Side-chain edits in a nanobody against a bacterial DUF4258 domain-containing protein

The site on this bacterial DUF4258 domain-containing protein posed a mixed chemical problem. Flexible, positively charged lysines and arginines lay among prolines, aromatic rings and exposed loop backbone, so a binder had to cover nonpolar surface while supplying partners for the polar groups it shielded from water.

Target sequence: MKTTGYFENQVLPKRSYLKRDWCERVRKNPETRAVQENGRISFWGWVPEFAEAGPQFKGRGRYLRVITEPDGETIHNAYPDRDYAKERGNE

Starting nanobody (VHH) sequence: QWQLVESGGGLVQAGGSLRLSCTASGFTFSSYDMGWYRQTAGNEREWVAFILDSGSAVYADSVKGRFTISRDNAKNTVYLQMNSLKPEDTAVYYCAALDPRTYEESWGQGTPVTVSS

Folding the sequences together gives this model.
């Protein structure tokens, strides 16, 4: 699993509930994939493990957005994406 | 810009009590879910208790019935009352503020709690 310094030093410390395995799973098997304007690539996937990752998730899974560099492999950012869930009717 | 400062940790005998406090500055306290995590050496932090911006509280199974979380928004302070302490409660306790929009976490420095048998 390749990662940027931003992912390691900014994303993971501020989102301690994230697991690297979730990020890699979503990157490899996304429900949706899109190329961003800046060339980075977004991957979305359902992660049921959020249900037990902390009380802020209220016993529910979440859609995880994983963002890579243009190579589609080097993970740069990841977060639970509420806007994607709303567009799918899965609030 | 913002800061979380824990206090109230120390050494206590098994069966005893401690009250932890966490004071926040530099952000709108009432808009955040506030909580406590704890960590032992070599292990990941685990959540202990949270109080939502609504005032609703949730607890980890290991502390239910023994710990009580509360908040005082006028003082920008969250409290953890820990009763019936056990040696397995020994840890560094961290105050946390959770942004409900971004799911980002802000952390205090930690306050050590030691429960002797």
């Amino acid at each position: 699993m390749k990662t940027t310094g931003y992912f390691e030093n900014q994303v993971l410390p501020k989102r301690s509930y994230l697991k690297r395995d979730w990020c890699e799973r979503v990157r490899k098997n996304p429900e949706t994939r899109a190329v961003q304007e800046n060339g980075r690539i977004s991957f979305w996937g359902w992660v049921p493990e959020f249900a037990e990752a902390g009380p802020q998730f209220k016993g529910r899974g979440r859609y995880l957005r994983v963002i890579t560099e243009p190579d589609g492999e080097t993970i740069h950012n990841a977060y639970p994406d509420r806007d994607y869930a709303k567009e799918r009717g899965n609030e | 810009q913002w800061q979380l400062v824990e206090s109230g940790g120390g050494l206590v005998q098994a069966g005893g009590s401690l009250r932890l406090s966490c004071t926040a500055s530099g952000f709108t306290f009432s808009s955040y879910d506030m909580g406590w995590y704890r960590q032992t050496a070599g292990n990941e932090r685990e959540w202990v208790a949270f109080i939502l911006d609504s005032g609703s509280a949730v607890y980890a199974d290991s502390v239910k019935g023994r710990f009580t979380i509360s908040r005082d928004n006028a003082k920008n302070t969250v409290y953890l009352q820990m009763n019936s302490l056990k040696p397995e409660d020994t840890a560094v306790y961290y105050c946390a503020a959770l942004d409900p929009r971004t799911y980002e976490e802000s952390w205090g420095q930690g306050t050590p709690v030691t429960v002797s048998s």

All structures and binding outcomes came from computational prediction of the complexes, and none was measured. Residues were numbered sequentially along each chain, without an antibody numbering scheme.

In the starting model, the binder's CDR3 loop supplied most of the contacts. Tyr103 lay against several target side chains, while Thr102, Glu104 and Glu105 engaged the target stretch from Lys14 to Tyr17. Leu98 touched target Gln56, and Pro100 made a backbone hydrogen bond to target Arg82. Elsewhere, framework Trp47 and CDR2 residues Phe50 and Val58 gathered around target Pro55, and framework Glu44 formed a salt bridge with target Lys19. Each mutant was made from and compared with the current lead, initially this design.

1. The glutamate 105 to tryptophan mutant showed far poorer predicted binding. Binder Glu105 had shared a backbone hydrogen bond with target Lys14, rested against Arg15, Ser16 and Tyr17, and hydrogen bonded to both the side chain and backbone of Ser16. Tryptophan gave no reliable model of the complex, possibly because an indole could not replace those polar contacts.

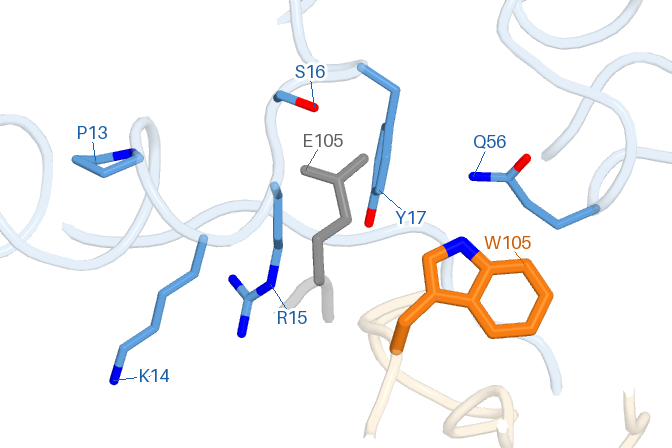
Glutamate 105 to tryptophan, with the old side chain in gray, the new one in orange and target residues, including Lys14, Arg15, Ser16 and Tyr17, in blue. Throughout, dashed lines are the polar contacts of just the one model drawn; only those that persist from model to model count as bonds in the text.

2. When glutamate 105 was changed to aspartate, binding was predicted to weaken sharply. The binder could no longer be placed with confidence, even though its charge was preserved. Aspartate is one methylene shorter, which suggested that the carboxylate needed the full reach of glutamate to meet target Ser16.

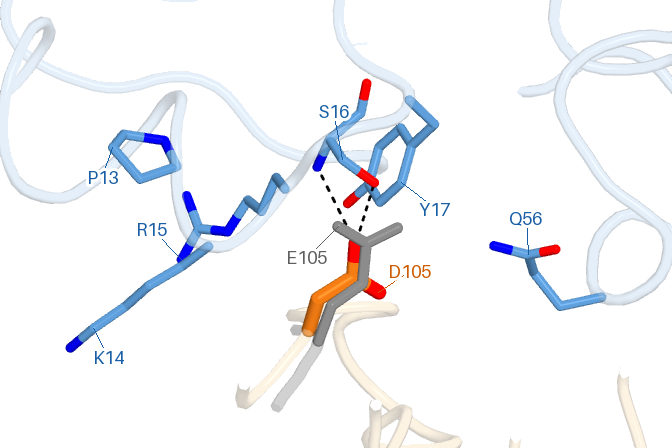
Glutamate 105 to aspartate, beside target Pro13 through Tyr17 and Gln56.

3. Changing glutamate 105 to leucine in CDR3 strongly disfavored modelled binding. No dependable arrangement of the two proteins emerged. Leucine is roughly the size of glutamate, but its side chain cannot accept hydrogen bonds, so filling the space beside target Ser16 was apparently insufficient.

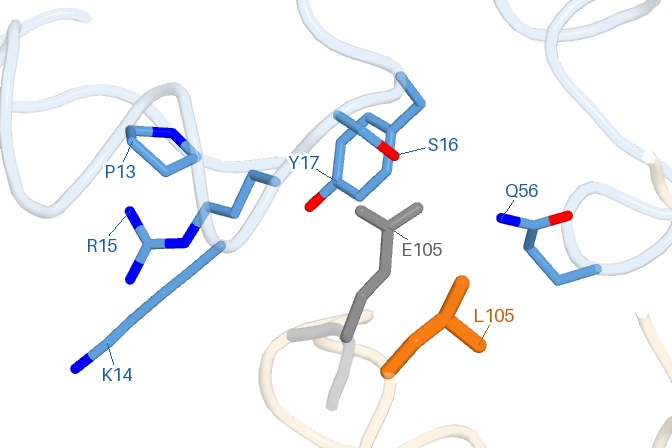
Glutamate 105 to leucine, with target residues including Arg15, Ser16 and Tyr17.

4. The proline 100 to serine mutant showed essentially unchanged predicted binding and was not carried forward. Binder Pro100 in CDR3 had made a backbone hydrogen bond to target Arg82, whereas serine only grazed that residue. Neither this bond nor the rigid proline ring therefore seemed essential.

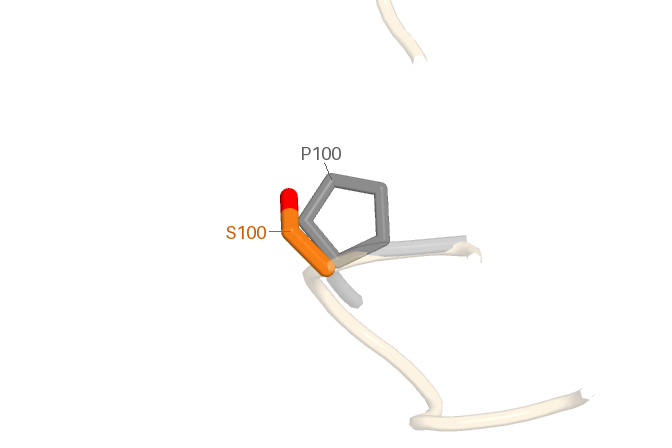
Proline 100 to serine, with no target residue near enough to be drawn.

5. With glutamate 105 changed to phenylalanine, the hold on the target was expected to loosen greatly. The contacts along target Lys14 to Tyr17 gave way to an uncertain placement of the binder. A ring smaller than that of tryptophan was thus also a poor substitute, consistent with a need for hydrogen bond acceptors here.

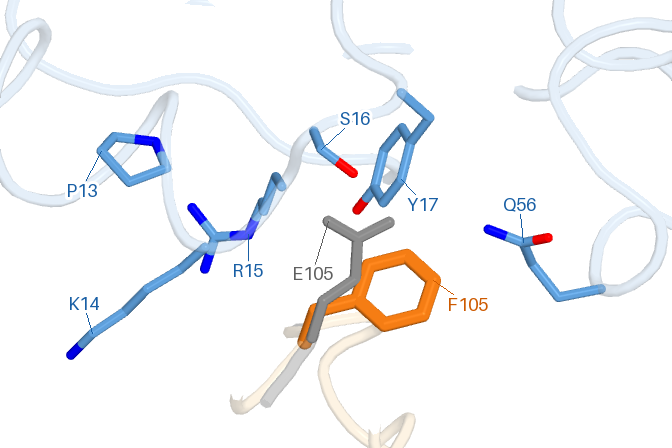
Glutamate 105 to phenylalanine, near target Pro13 through Tyr17 and Gln56.

6. Changing glutamate 104 to aspartate in CDR3 favored predicted binding, and this mutant became the current lead. Glu104 had formed a salt bridge with target Arg15 alone. Asp104 kept that pairing and added both packing and a salt bridge with target Lys14. Elsewhere, binder Phe50 gained contact with target Gln56, and binder Tyr103 gained a hydrogen bond to target Arg62. The shorter side chain may have let the binder settle more closely, so the benefit need not have come from charge pairing alone.

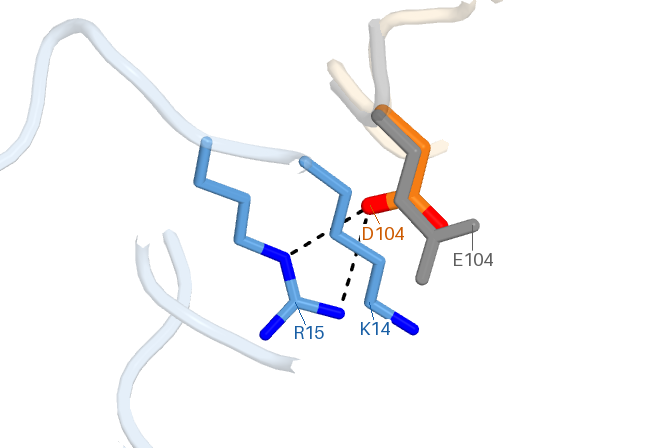
Glutamate 104 to aspartate, with target Lys14 and Arg15.

7. The leucine 98 to valine mutant showed better computed binding and became the current lead, retaining Asp104. Leu98 had touched target Gln56 at the start, but it had no consistent target contact once Asp104 was present, and neither did valine. Direct contacts thus did not explain the gain. A compact, beta-branched residue may have supported the shape of CDR3 better.

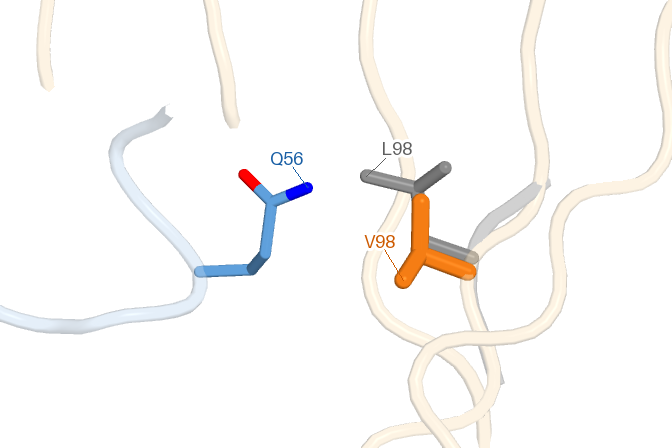
Leucine 98 to valine, with target Gln56.

8. When proline 100 was changed to aspartate, binding was predicted to weaken. The backbone hydrogen bond to target Arg82 persisted, leaving no lost contact to account for the decline. Because serine had been tolerated in the starting design, the added charge was a more plausible cause than removal of the ring.

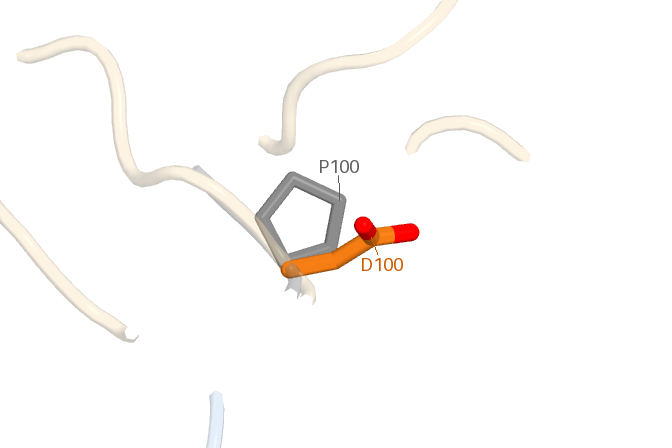
Proline 100 to aspartate, with no target residue close enough to appear.

9. Changing glutamate 105 to threonine heavily disfavored predicted binding. In the current lead, Glu105 lay against all of target Lys14 to Tyr17 and kept its original hydrogen bonds, but threonine yielded no trustworthy complex. Its short, neutral side chain probably could not reproduce the bonds to target Ser16, despite carrying a hydroxyl.

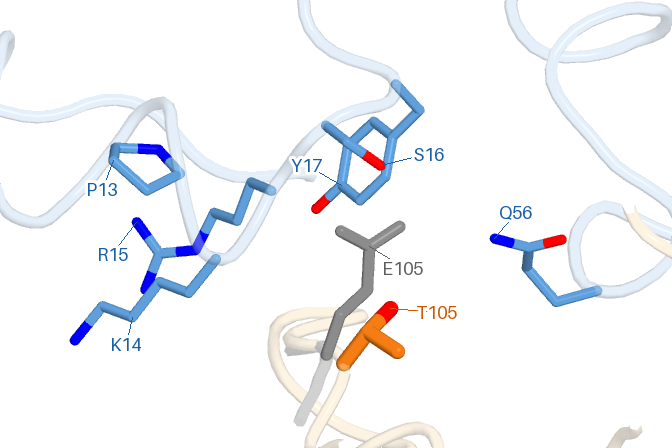
Glutamate 105 to threonine, with target residues including Lys14, Arg15, Ser16 and Tyr17.

10. The tyrosine 103 to serine mutant showed much poorer modelled binding. Binder Tyr103 had nestled against target Tyr17, Gln56, Phe57, Pro80 and Arg82 and hydrogen bonded to Arg62. Serine kept the backbone hydrogen bond to Tyr17 and contact with Tyr17 and Phe57, but lost the rest. So small a residue probably left this partly nonpolar patch poorly covered.

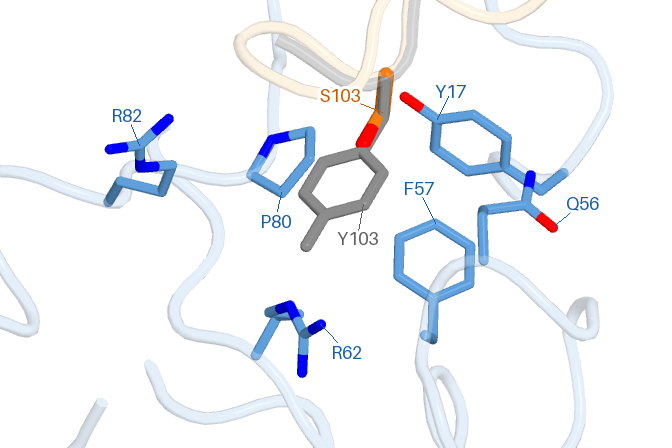
Tyrosine 103 to serine, among target Tyr17, Gln56, Phe57, Arg62, Pro80 and Arg82.

11. When glutamate 105 to aspartate was applied again, now alongside Val98 and Asp104, binding was expected to weaken severely. As before, the complex could not be modelled with confidence. The improvements elsewhere in CDR3 evidently did not compensate for shortening the side chain that had met target Ser16.

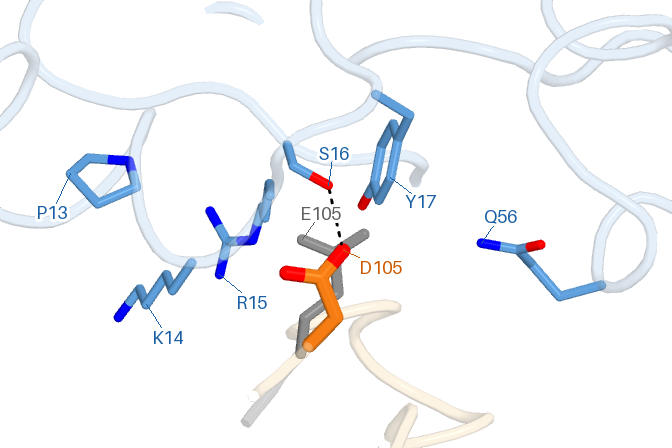
Glutamate 105 to aspartate, shown with target Pro13 through Tyr17 and Gln56.

12. Changing valine 98 to alanine in CDR3 strongly disfavored computed binding. Neither residue touched the target consistently in this comparison, so the contacts offered no explanation. Together with the leucine result, the loss suggested a preference for intermediate size or beta branching, with alanine perhaps too small to brace the loop.

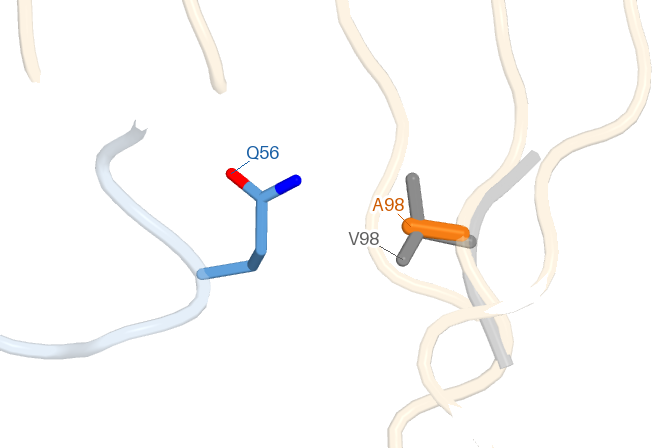
Valine 98 to alanine, with target Gln56.

13. The leucine 52 to tyrosine mutant showed better predicted binding and became the current lead, keeping Val98 and Asp104. Binder Leu52 in CDR2 had made no lasting contact with the target. Tyrosine lay against target Pro55 and Lys58 and hydrogen bonded to the Pro55 backbone, although binder Val58 lost its own contact with Pro55. The longer aromatic side chain and its hydroxyl appeared to more than repay that loss.

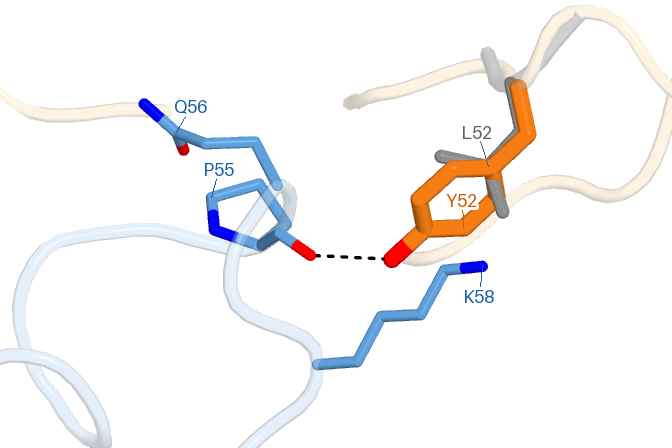
Leucine 52 to tyrosine, with target Pro55, Gln56 and Lys58.

14. When tyrosine 103 was changed to leucine, binding was predicted to stay about the same, and the current lead kept tyrosine. Leucine preserved the backbone hydrogen bond to target Tyr17 and the packing against Tyr17, Gln56, Phe57 and Pro80. It gave up the contacts with target Arg62 and Arg82, while binder Val58 regained contact with target Pro55. Set beside serine, this result implied that nonpolar bulk mattered more than aromaticity or the hydroxyl.

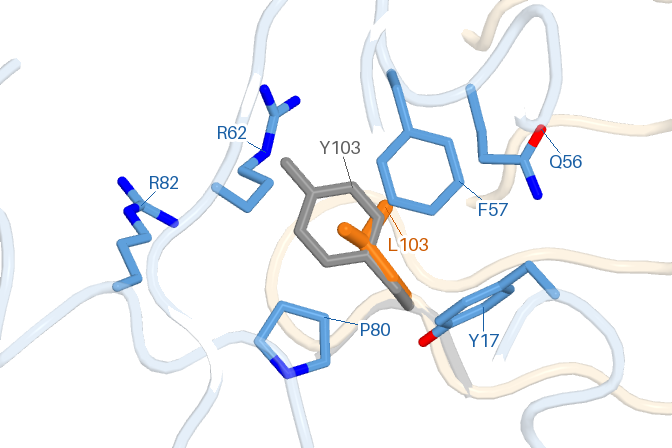
Tyrosine 103 to leucine, among target Tyr17, Gln56, Phe57, Arg62, Pro80 and Arg82.

15. Changing phenylalanine 50 to glutamine in CDR2 greatly disfavored modelled binding. Phe50 had covered target Pro55 and Gln56, whereas glutamine touched only Pro55, and binder Tyr52 also lost its packing against that proline. The flat phenyl ring probably suited the proline surface and helped position the nearby tyrosine in a way that a flexible amide could not.

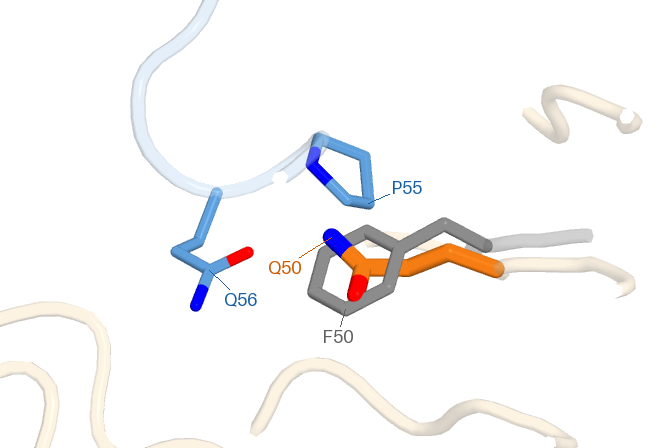
Phenylalanine 50 to glutamine, with target Pro55 and Gln56.

16. The aspartate 104 to asparagine mutant showed about the same predicted binding and was not adopted. Asparagine still rested against target Lys14, but a hydrogen bond to Arg15 replaced the salt bridges with both residues. The earlier advantage of aspartate over glutamate therefore seemed to owe more to length and fit than to negative charge.

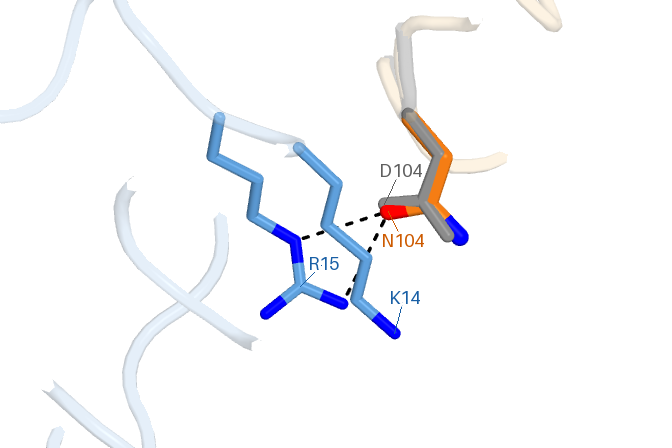
Aspartate 104 to asparagine, with target Lys14 and Arg15.

The best design overall was mutant 13, which combined glutamate 104 to aspartate, leucine 98 to valine and leucine 52 to tyrosine. It was predicted to bind far better than the starting nanobody, and its interface was modelled with confidence.

Final sequence: QWQLVESGGGLVQAGGSLRLSCTASGFTFSSYDMGWYRQTAGNEREWVAFIYDSGSAVYADSVKGRFTISRDNAKNTVYLQMNSLKPEDTAVYYCAAVDPRTYDESWGQGTPVTVSS

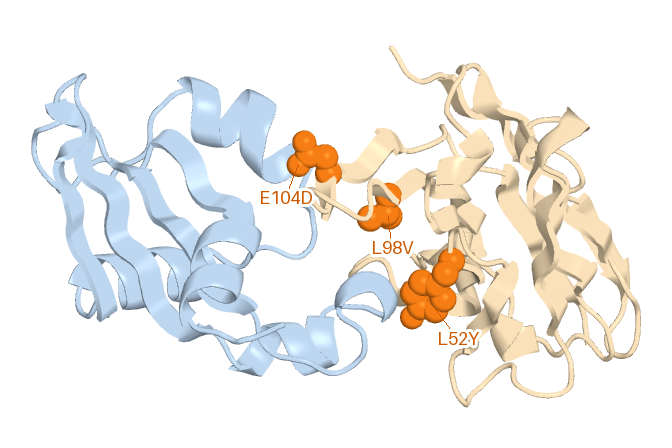
The whole final complex, with the target in pale blue, the binder in pale orange and the side chains that differ from the start as orange spheres.

Taken together, the predictions favored a binder that engaged target Lys14 to Tyr17 through CDR3 and covered target Pro55 with aromatic rings. Binder position 105 was the most restrictive: glutamate hydrogen bonded to target Ser16, and the shorter, aliphatic and aromatic replacements tested were all strongly disfavored. Position 104 favored a short polar residue, aspartate or asparagine, beside target Lys14 and Arg15. Position 103 called for the bulk of tyrosine or leucine against target Tyr17, Phe57 and Pro80. At position 98, valine, which touched target Gln56 in the final model, was preferred to both leucine and alanine.

Around target Pro55, the predictions favored binder Phe50 and Tyr52. Framework Trp47 shared that surface and Glu44 paired with target Lys19, though neither was varied. Beyond replacing Glu105, the binder changes to avoid were shrinking position 98 to alanine or 103 to serine, exchanging the ring at position 50 for a polar amide, and placing aspartate at position 100, where an added acid was disfavored despite the site's many basic residues.